Biochemist: The target is a Cupin 2 conserved barrel domain-containing protein from an Actinomycetes bacterium: MSDKYELISNNAVPKFLEPENALELKTLLNSANSAGAVSVTEVEISGEHRKLRTNSILRTYYLVSGNLEFEVDGETGIFLNPGDLLTLKQGCEYSLKGNAKYLVMNTPAFKDGDDTYLM

The starting antibody Fv, numbered sequentially along each chain, is: VH: QVQLVQSGGEVKKPGASVKVSCKASGYTFTYSAMSWVRQAPGQGLEWMGWINPHSGRIKYAQKVQGRVSMTIDTHTSTANMELRSLRSDDTAVYYCAKDSNLYSSSGGYYFMDVWGQGTTVTVSS VL: DVVMTQSPLSLPVTLGQPASISCRSSQSLLYRDDINLLSWFQQRPGQSPRRLIYKASNRDSGVPDRFSGSGSGTDFTLKISRVEAEDVGVYYCMQRVTASYTFGGGTKVEIK

Modelled complex:
């Protein structure tokens, strides 16, 4: 395999369940295979994700299919259509809900402490 | 065959720290989250947290939040749990246990399907 | 936190007779209205826990068919159709609907 590229086969990526956030997810890029540069996670959501604050420098959502609604820093009614992209800067408090497939990207790659859940 | 082999038992004084290791074999180490569970003498099972070595996600149980660290070493297929500021009520057998996160129509949501042999930690003055 | 309540706490059983263990959760364990994220574990004296049942009713490989799980939502039962000497131990239910795993308090099965 060349040092210059890597193909990540989706079917070879482990799927994890986060029932508390209504998620099933596959992390396609992580800290190891991106040298810490970015994480890219394919997510299927079916319900409501708990409210959290992102501590990532930049978190980006890209909607692949379905319906997805965000509440960000108290603003409701932020709806994504397939192909839409939403960026969240460090410190944003948000929640999301829907029945959708999306990508979420963290720059730099996700690490412990990047999610703070709000009660 | 899947195996989780833990480090040996330890005797510690209050205020010290302990590190328990769990070496995995027989499966792709990064494909399963690893949980830590403890059991005080004569008591039930108490979950302490999990670490997902693929994504880097971690969750600690609220009772031990701030005193526990869970790490992994993918080169050696080893999970580690460190508990700091030990108290006498931390005396317990500590287990590692792996999830199976492979999905399938028959059972893709298995939790704690294989357990280590346990590590006895005794905290006494 | 989800509270998992087991009953009875102690279950003396005559060898060869059935045993029934109850587990109740403070909230539904149904995921996507379809899958109960409840597991049953057996811990024999001096041994590590062993999973018997996942998804409330699915027996793990190598678990004898005298063990069966049933129930949905908040109420679950583990049955042993004919208790054998090697079934002595403590049985735990566990939920994974939340980020924290929660065990029941345990049911000690012993031969009387």
């Amino acid at each position: 395999m060349s040092d210059k590229y890597e193909l990540i086969s989706n079917n070879a990526v482990p799927k994890f369940l986060e029932p508390e956030n209504a998620l099933e997810l596959k992390t396609l890029l992580n800290s190891a295979n991106s040298a810490g540069a970015v994480s890219v996670t394919e997510v299927e959501i079916s319900g409501e994700h708990r409210k959290l604050r992102t501590n990532s420098i930049l978190r980006t959502y890209y909607l692949v299919s379905g319906n997805l609604e965000f509440e960000v820093d108290g603003e409701t009614g932020i709806f994504l259509n397939p192909g839409d992209l939403l960026t969240l800067k460090q410190g944003c408090e948000y929640s999301l809900k829907g029945n959708a497939k999306y990508l979420v990207m963290n720059t730099p790659a996700f690490k412990d402490g990047d999610d703070t859940y709000l009660m | 065959q899947v195996q989780l082999v833990q480090s040996g038992g330890e005797v510690k004084k209050p205020g010290a720290s302990v590190k328990v290791s769990c070496k995995a074999s027989g499966y792709t180490f990064t494909y399963s989250a690893m949980s830590w569970v403890r059991q005080a003498p004569g008591q039930g099972l108490e979950w302490m947290g999990w670490i997902n070595p693929h994504s880097g996600r971690i969750k600690y149980a609220q009772k031990v939040q701030g005193r526990v660290s869970m790490t992994i070493d993918t080169h050696t297929s080893t999970a580690n749990m460190e508990l700091r500021s030990l108290r006498s009520d931390d005396t317990a057998v500590y287990y590692c246990a792996k999830d199976s996160n492979l999905y399938s129509s028959s059972g893709g949501y298995y939790f704690m399907d294989v357990w280590g042999q346990g590590t006895t930690v005794t905290v006494s003055s | 936190d989800v509270v998992m309540t087991q009953s009875p706490l102690s279950l003396p059983v005559t060898l060869g007779q059935p045993a029934s263990i109850s587990c109740r959760s403070s909230q539904s364990l149904l995921y996507r209205d379809d899958i109960n994220l409840l597991s049953w574990f057996q811990q024999r004296p001096g041994q590590s826990p062993r999973r018997l049942i996942y998804k409330a009713s699915n027996r793990d490989s190598g678990v004898p068919d005298r063990f069966s799980g049933s129930g949905s939502g908040t109420d679950f039962t583990l049955k042993i159709s004919r208790v054998e000497a090697e079934d002595v131990g403590v049985y735990y239910c566990m939920q994974r609907v939340t980020a924290s795993y929660t065990f029941g308090g345990g049911t000690k099965v012993e031969i009387k």

Structural biologist: All structures and binding effects here are computed predictions, not laboratory measurements.

Biochemist: Would a mutant with Y to T at light-chain position 31 outcompete the starting design?

Structural biologist: No, it is predicted to lose badly. The tyrosine in CDR-L1 rests against target L17, P19 and E24 and hydrogen-bonds to E24. Threonine yields no reliable binding pose, probably because it is too short to do both jobs.

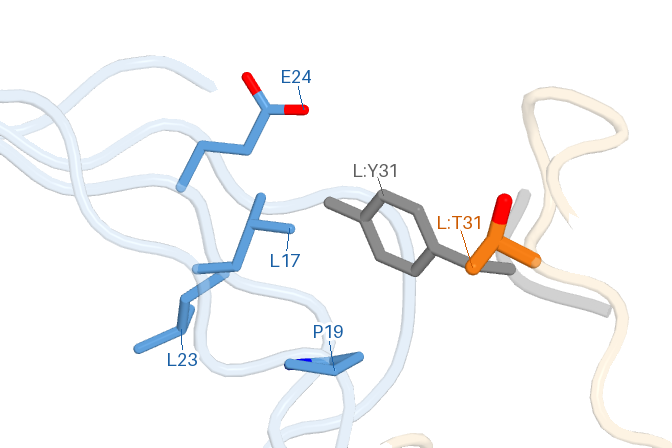
Light-chain Y31T near target L17, P19, L23 and E24, with the old side chain gray, the new one orange and target residues blue. Throughout, dashed lines are the polar contacts of just the one model drawn; a bond that most other predictions lack is treated as absent in the text.

Biochemist: Give me a call on G to A at heavy-chain position 56: keep, cut or indifferent?

Structural biologist: Keep; predicted binding improves, making this the running best. Both residues only graze target F110 and D112, so contacts don't explain the gain. Alanine may steady CDR-H2 by restricting its backbone.

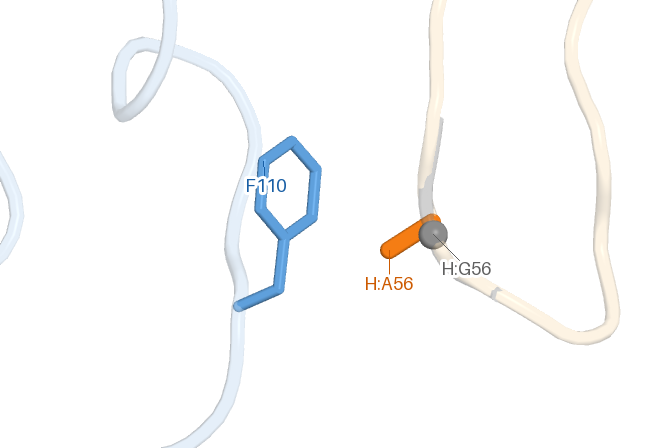
Heavy-chain G56A beside target F110.

Biochemist: Does S to R at heavy-chain position 55 weaken binding?

Structural biologist: No, it is predicted to strengthen it, and joins A56 in the running best. Serine hardly reaches target T27 and F110, whereas arginine lies against target F16 and L25 and forms a salt bridge with E18. Its long hydrocarbon stem and charged tip seem to suit this partly greasy, partly acidic patch.

The backbones of heavy-chain A56 and I58 also gain hydrogen bonds to target D112. In exchange, heavy-chain Y31 loses its hydrogen bond to the target A12 backbone, and heavy-chain H54 stops packing against target T27.

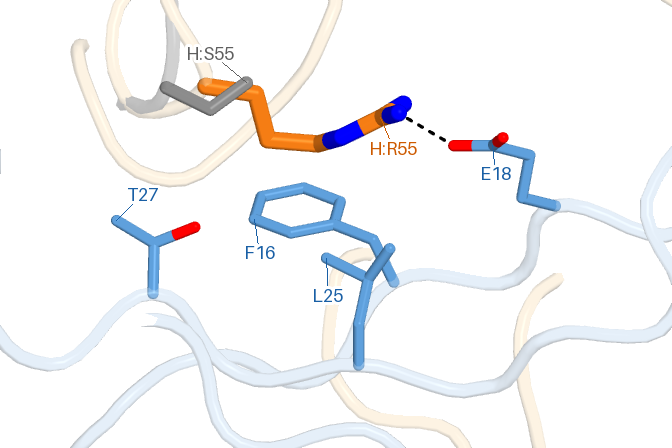
Heavy-chain S55R among target F16, E18, L25 and T27.

Biochemist: Is T to S at light-chain position 98 favourable for binding?

Structural biologist: No, it is strongly unfavourable in the prediction. Threonine only brushes target E20; serine makes no lasting contact, and the antibody shifts on the target. So faint a contact hardly explains the loss, though threonine's branch may help shape CDR-L3.

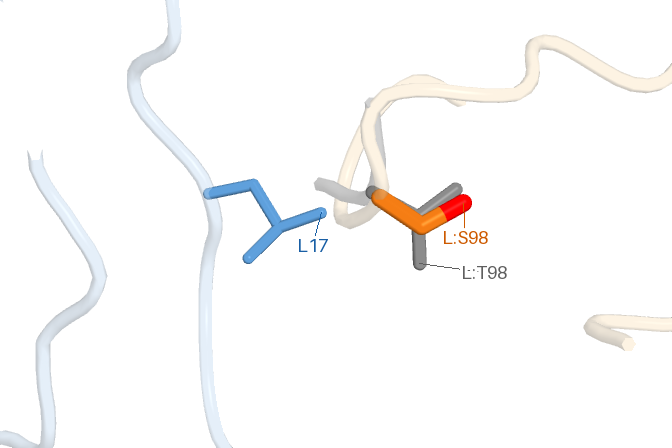
Light-chain T98S with target L17, the old binder overlaid on the new pose.

Biochemist: Y to G at heavy-chain position 109: keep or toss?

Structural biologist: Either; predicted binding is about the same, so the running best retains tyrosine. Its CDR-H3 contact with target L17 disappears, but heavy-chain L102 now meets target L17 and E24, which may compensate. Light-chain Y31 trades its hydrogen bond to target E24 for one to the L23 backbone.

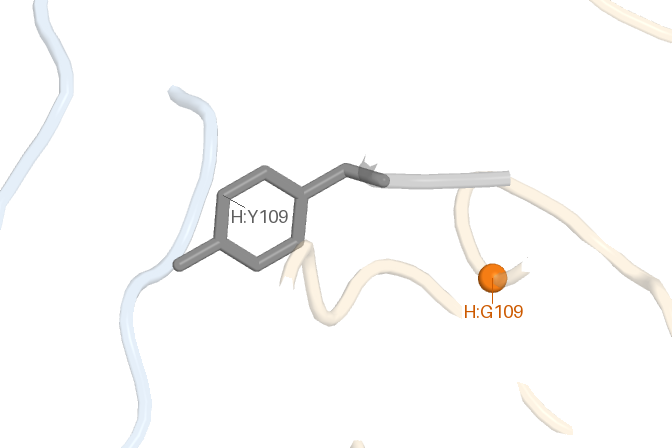
Heavy-chain Y109G, the old binder overlaid on the new pose, with no target residue close enough to draw.

Biochemist: Which way does R to N at heavy-chain position 55 shift affinity?

Structural biologist: Sharply downward, by prediction, with no dependable pose. Short, neutral asparagine is unlikely to reproduce arginine's packing against target F16 and L25 and cannot form the E18 salt bridge. Yet the earlier serine docks without those contacts, so asparagine may also fit the loop poorly.

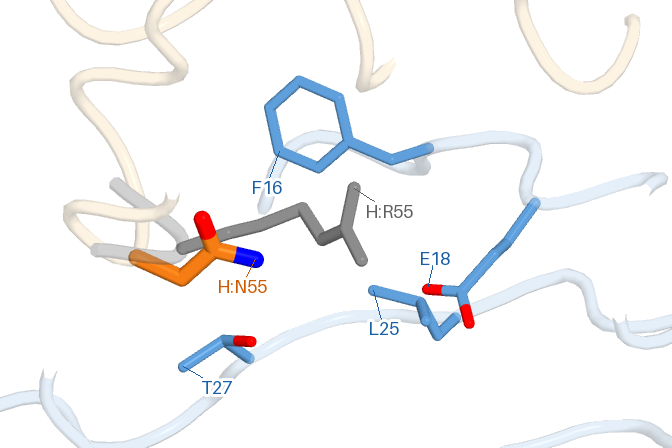
Heavy-chain R55N overlaid on the earlier pose, near target F16, E18, L25 and T27.

Biochemist: Would N to L at heavy-chain position 101 outcompete the running best?

Structural biologist: No, it is expected to fall far behind. This CDR-H3 asparagine sits against target P14 and F16. Leucine might seem a natural partner for those nonpolar rings, but it gives no trustworthy pose. Perhaps the site needs the flat amide's shape, or its polarity supports the loop.

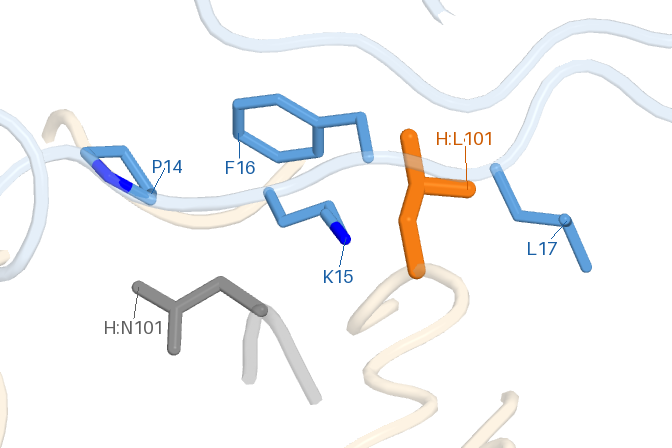
Heavy-chain N101L overlaid on the earlier pose, near target P14, K15, F16 and L17.

Biochemist: What's your call on L to S at heavy-chain position 102?

Structural biologist: Cut; predicted binding is much worse. Leucine only skims target K15, yet with serine the complex has no convincing arrangement. Direct contacts don't account for that; leucine's bulk may help organize CDR-H3.

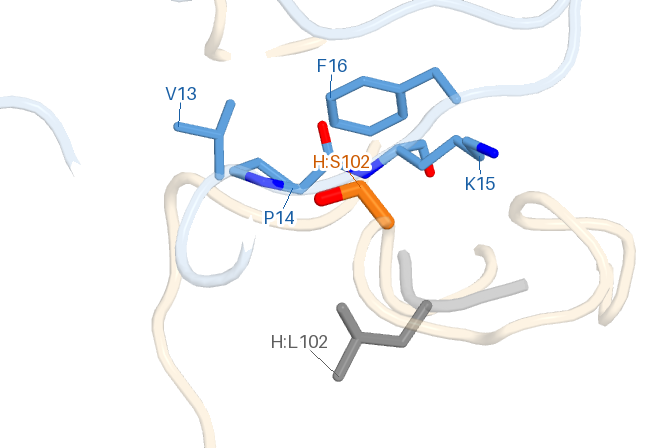
Heavy-chain L102S overlaid on the earlier pose, near target V13, P14, K15 and F16.

Biochemist: Does R to L at heavy-chain position 57 weaken binding?

Structural biologist: Yes, severely in the prediction. This CDR-H2 arginine leans on target F110 and pairs with the negative charge of D115. Leucine gives no reliable pose, suggesting that a hydrophobic side chain alone is insufficient beside this acidic loop.

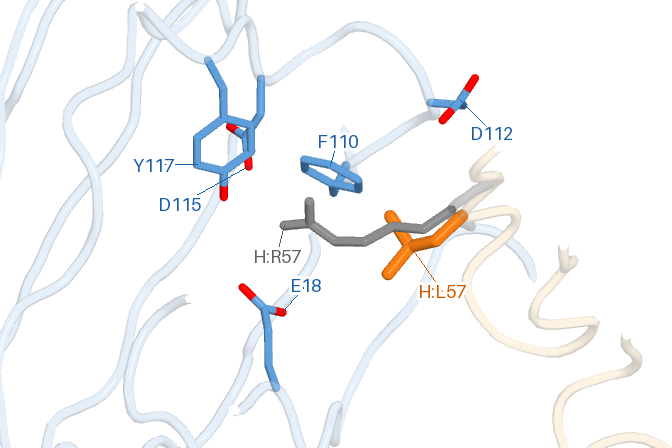
Heavy-chain R57L overlaid on the earlier pose, near target E18, F110, D112, D115 and Y117.

Biochemist: Is L to A at light-chain position 37 a favourable change?

Structural biologist: No, it is predicted to be very unfavourable. Leucine in CDR-L1 covers target L17 and P19, alongside light-chain Y31. Alanine leaves the docking uncertain, probably because a methyl group cannot fill that hydrophobic space.

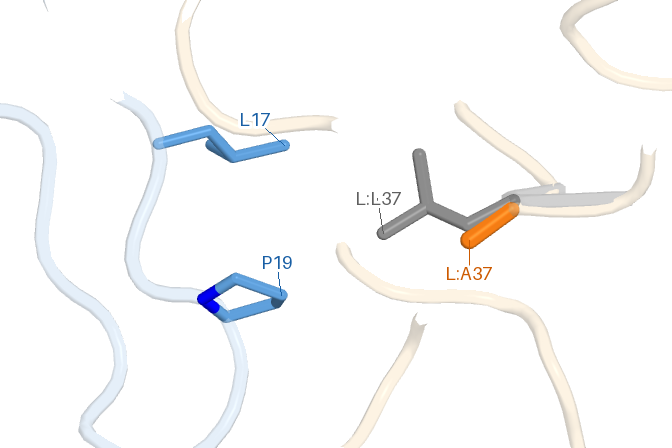
Light-chain L37A overlaid on the earlier pose, near target L17 and P19.

Biochemist: Y to R at heavy-chain position 103: keep or toss?

Structural biologist: Toss; computed binding worsens greatly, and no clear pose emerges. The tyrosine has no persistent target contact in the running best, so no lost interaction explains it. Arginine might repel nearby target K15 or disturb CDR-H3.

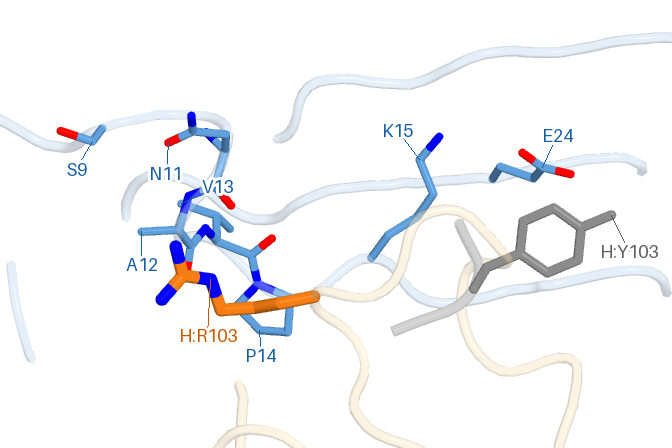
Heavy-chain Y103R overlaid on the earlier pose, near target residues including P14, K15 and E24.

Biochemist: Predict how A to S at light-chain position 99 shifts affinity.

Structural biologist: Affinity likely drops steeply. Alanine in CDR-L3 sits against target E20. Serine could in principle hydrogen-bond to a glutamate, but the mutant has no dependable pose. The cause is unclear; the hydroxyl may crowd the contact or be costly to strip of water.

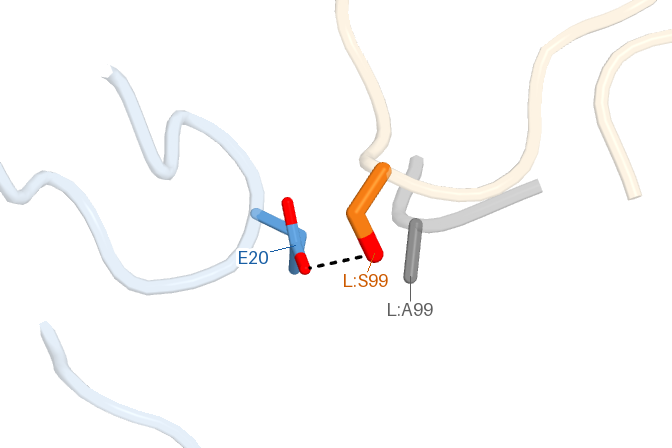
Light-chain A99S beside target E20.

Biochemist: Would R to H at heavy-chain position 57 beat the running best?

Structural biologist: No, it is predicted to lose by a wide margin. Histidine keeps the contact with target F110 but lacks the D115 salt bridge. Heavy-chain R55 also leaves target F16, while heavy-chain H54 regains packing against target T27. Histidine is shorter and mostly neutral, so together with the leucine mutant this suggests that reach and positive charge matter here.

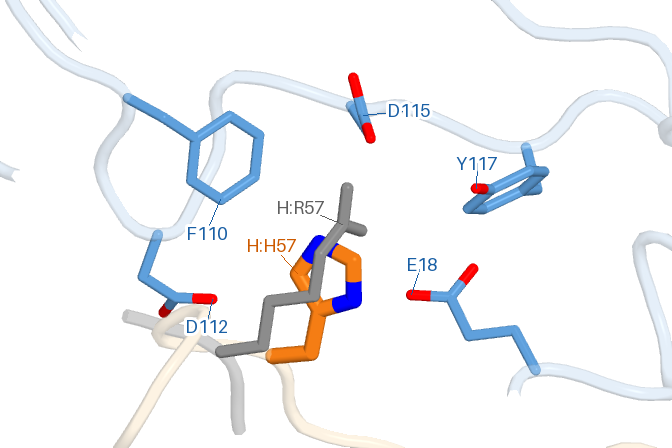
Heavy-chain R57H near target E18, F110, D112, D115 and Y117.

Biochemist: Keep, cut or indifferent on R to P at light-chain position 96?

Structural biologist: Cut; modelled binding is far poorer, without a credible pose. Arginine forms a salt bridge with target E20. Proline both removes the charge and constrains the CDR-L3 backbone, and either could be responsible.

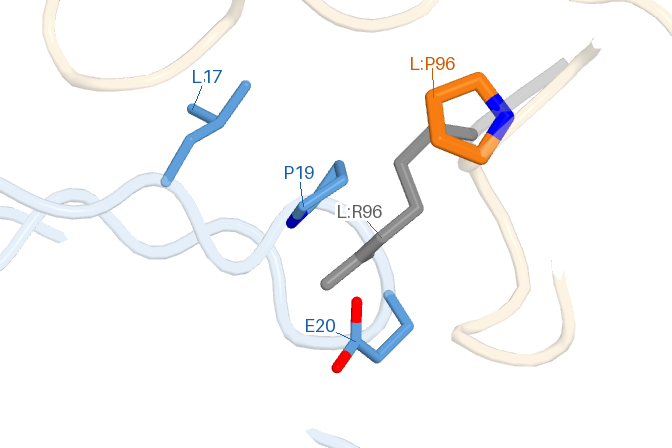
Light-chain R96P overlaid on the earlier pose, near target L17, P19 and E20.

Biochemist: Does S to P at heavy-chain position 32 weaken binding?

Structural biologist: Yes, the predicted loss is large. Serine makes only glancing contact with target F16, and proline makes none that lasts. The antibody moves, separating heavy-chain H54 from target P14 and heavy-chain I58 from target D112, and light-chain R32 stops packing against target E24. Proline probably distorts CDR-H1, with effects across the interface.

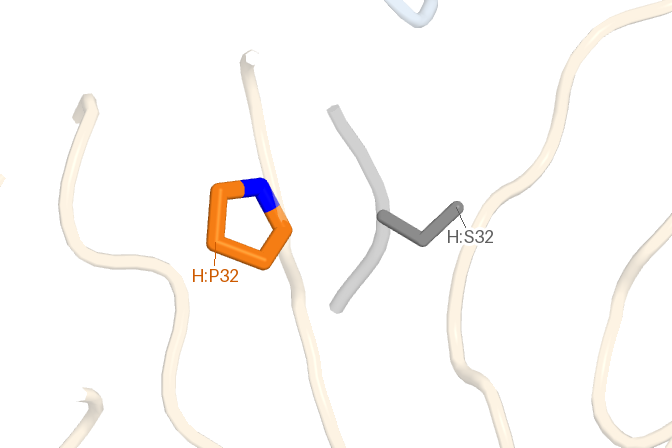
Heavy-chain S32P, the old binder overlaid on the new pose, with no target residue close enough to draw.

Biochemist: Is F to V at heavy-chain position 111 favourable?

Structural biologist: No, it is expected to do substantial harm. This CDR-H3 phenylalanine presses against target L17, a contact the smaller valine doesn't maintain. The pose changes, and light-chain L37 loses target L17 while light-chain R96 loses its salt bridge to target E20. The ring may therefore also brace the neighbouring light-chain loops.

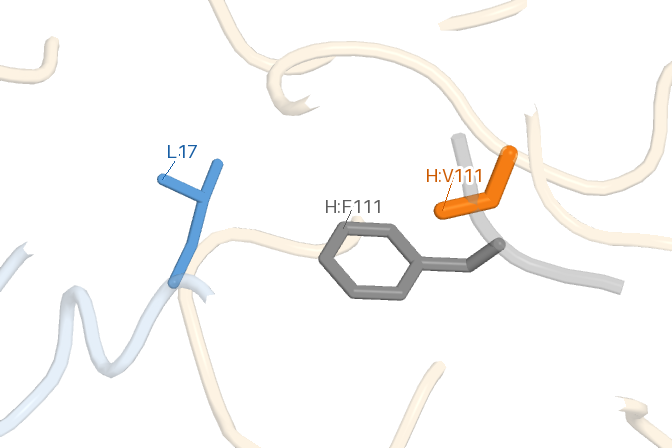
Heavy-chain F111V beside target L17.

Biochemist: Y to I at heavy-chain position 109: keep or toss?

Structural biologist: Either; computed binding is essentially unchanged, and tyrosine stays. Isoleucine only brushes target L17, where tyrosine packs, but heavy-chain Y103 gains contacts with target K15 and E24. As with glycine, neighbours seem able to make up for the missing ring.

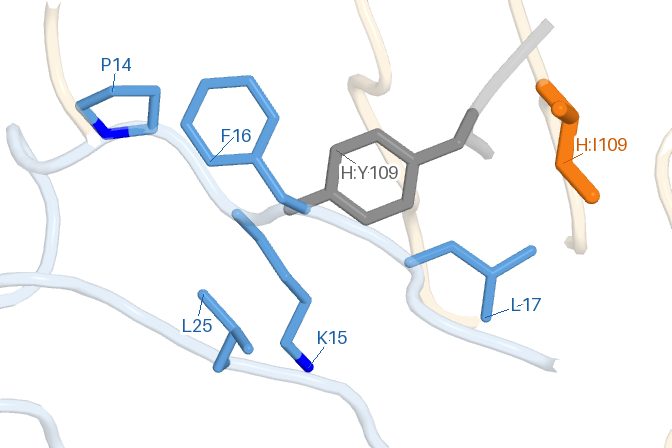
Heavy-chain Y109I near target P14, K15, F16, L17 and L25.

Biochemist: Which design comes out best overall?

Structural biologist: The one carrying heavy-chain G56A and S55R. It has a confidently modelled interface and is predicted to bind far better than the start. Its sequence is: VH: QVQLVQSGGEVKKPGASVKVSCKASGYTFTYSAMSWVRQAPGQGLEWMGWINPHRARIKYAQKVQGRVSMTIDTHTSTANMELRSLRSDDTAVYYCAKDSNLYSSSGGYYFMDVWGQGTTVTVSS VL: DVVMTQSPLSLPVTLGQPASISCRSSQSLLYRDDINLLSWFQQRPGQSPRRLIYKASNRDSGVPDRFSGSGSGTDFTLKISRVEAEDVGVYYCMQRVTASYTFGGGTKVEIK

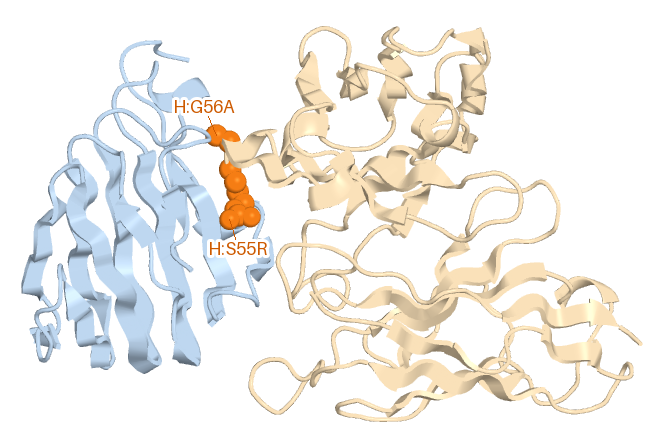
The final complex, with the target pale blue, the binder pale orange and side chains that differ from the start as orange spheres.

Biochemist: What does this target want from a binder?

Structural biologist: The predictions favor hydrophobic cover for the target's P14 to P19 stretch, with positive charges meeting the surrounding acids. Target L17 takes bulky side chains from heavy-chain F111 and light-chain Y31 and L37, the last two also covering target P19. Target P14 and F16 are met by heavy-chain H54 and N101, with leucine a poor substitute for the latter.

Long, cationic arginines are favored at heavy-chain 55, for target E18, and heavy-chain 57, for target D115, each also packing on an aromatic ring. Light-chain R96 pairs with target E20. Light-chain R32 pairs with target E24, though no mutant tests it. Alanine is preferred to glycine at heavy-chain 56, while heavy-chain 109 tolerates very different sizes.

The predictions argue against shrinking light-chain Y31, light-chain L37 or heavy-chain F111, neutralizing the tested arginines, or placing proline at heavy-chain 32 or light-chain 96. They also favor retaining heavy-chain L102 and Y103 and light-chain T98 and A99, where little direct contact does not make a residue safe to replace.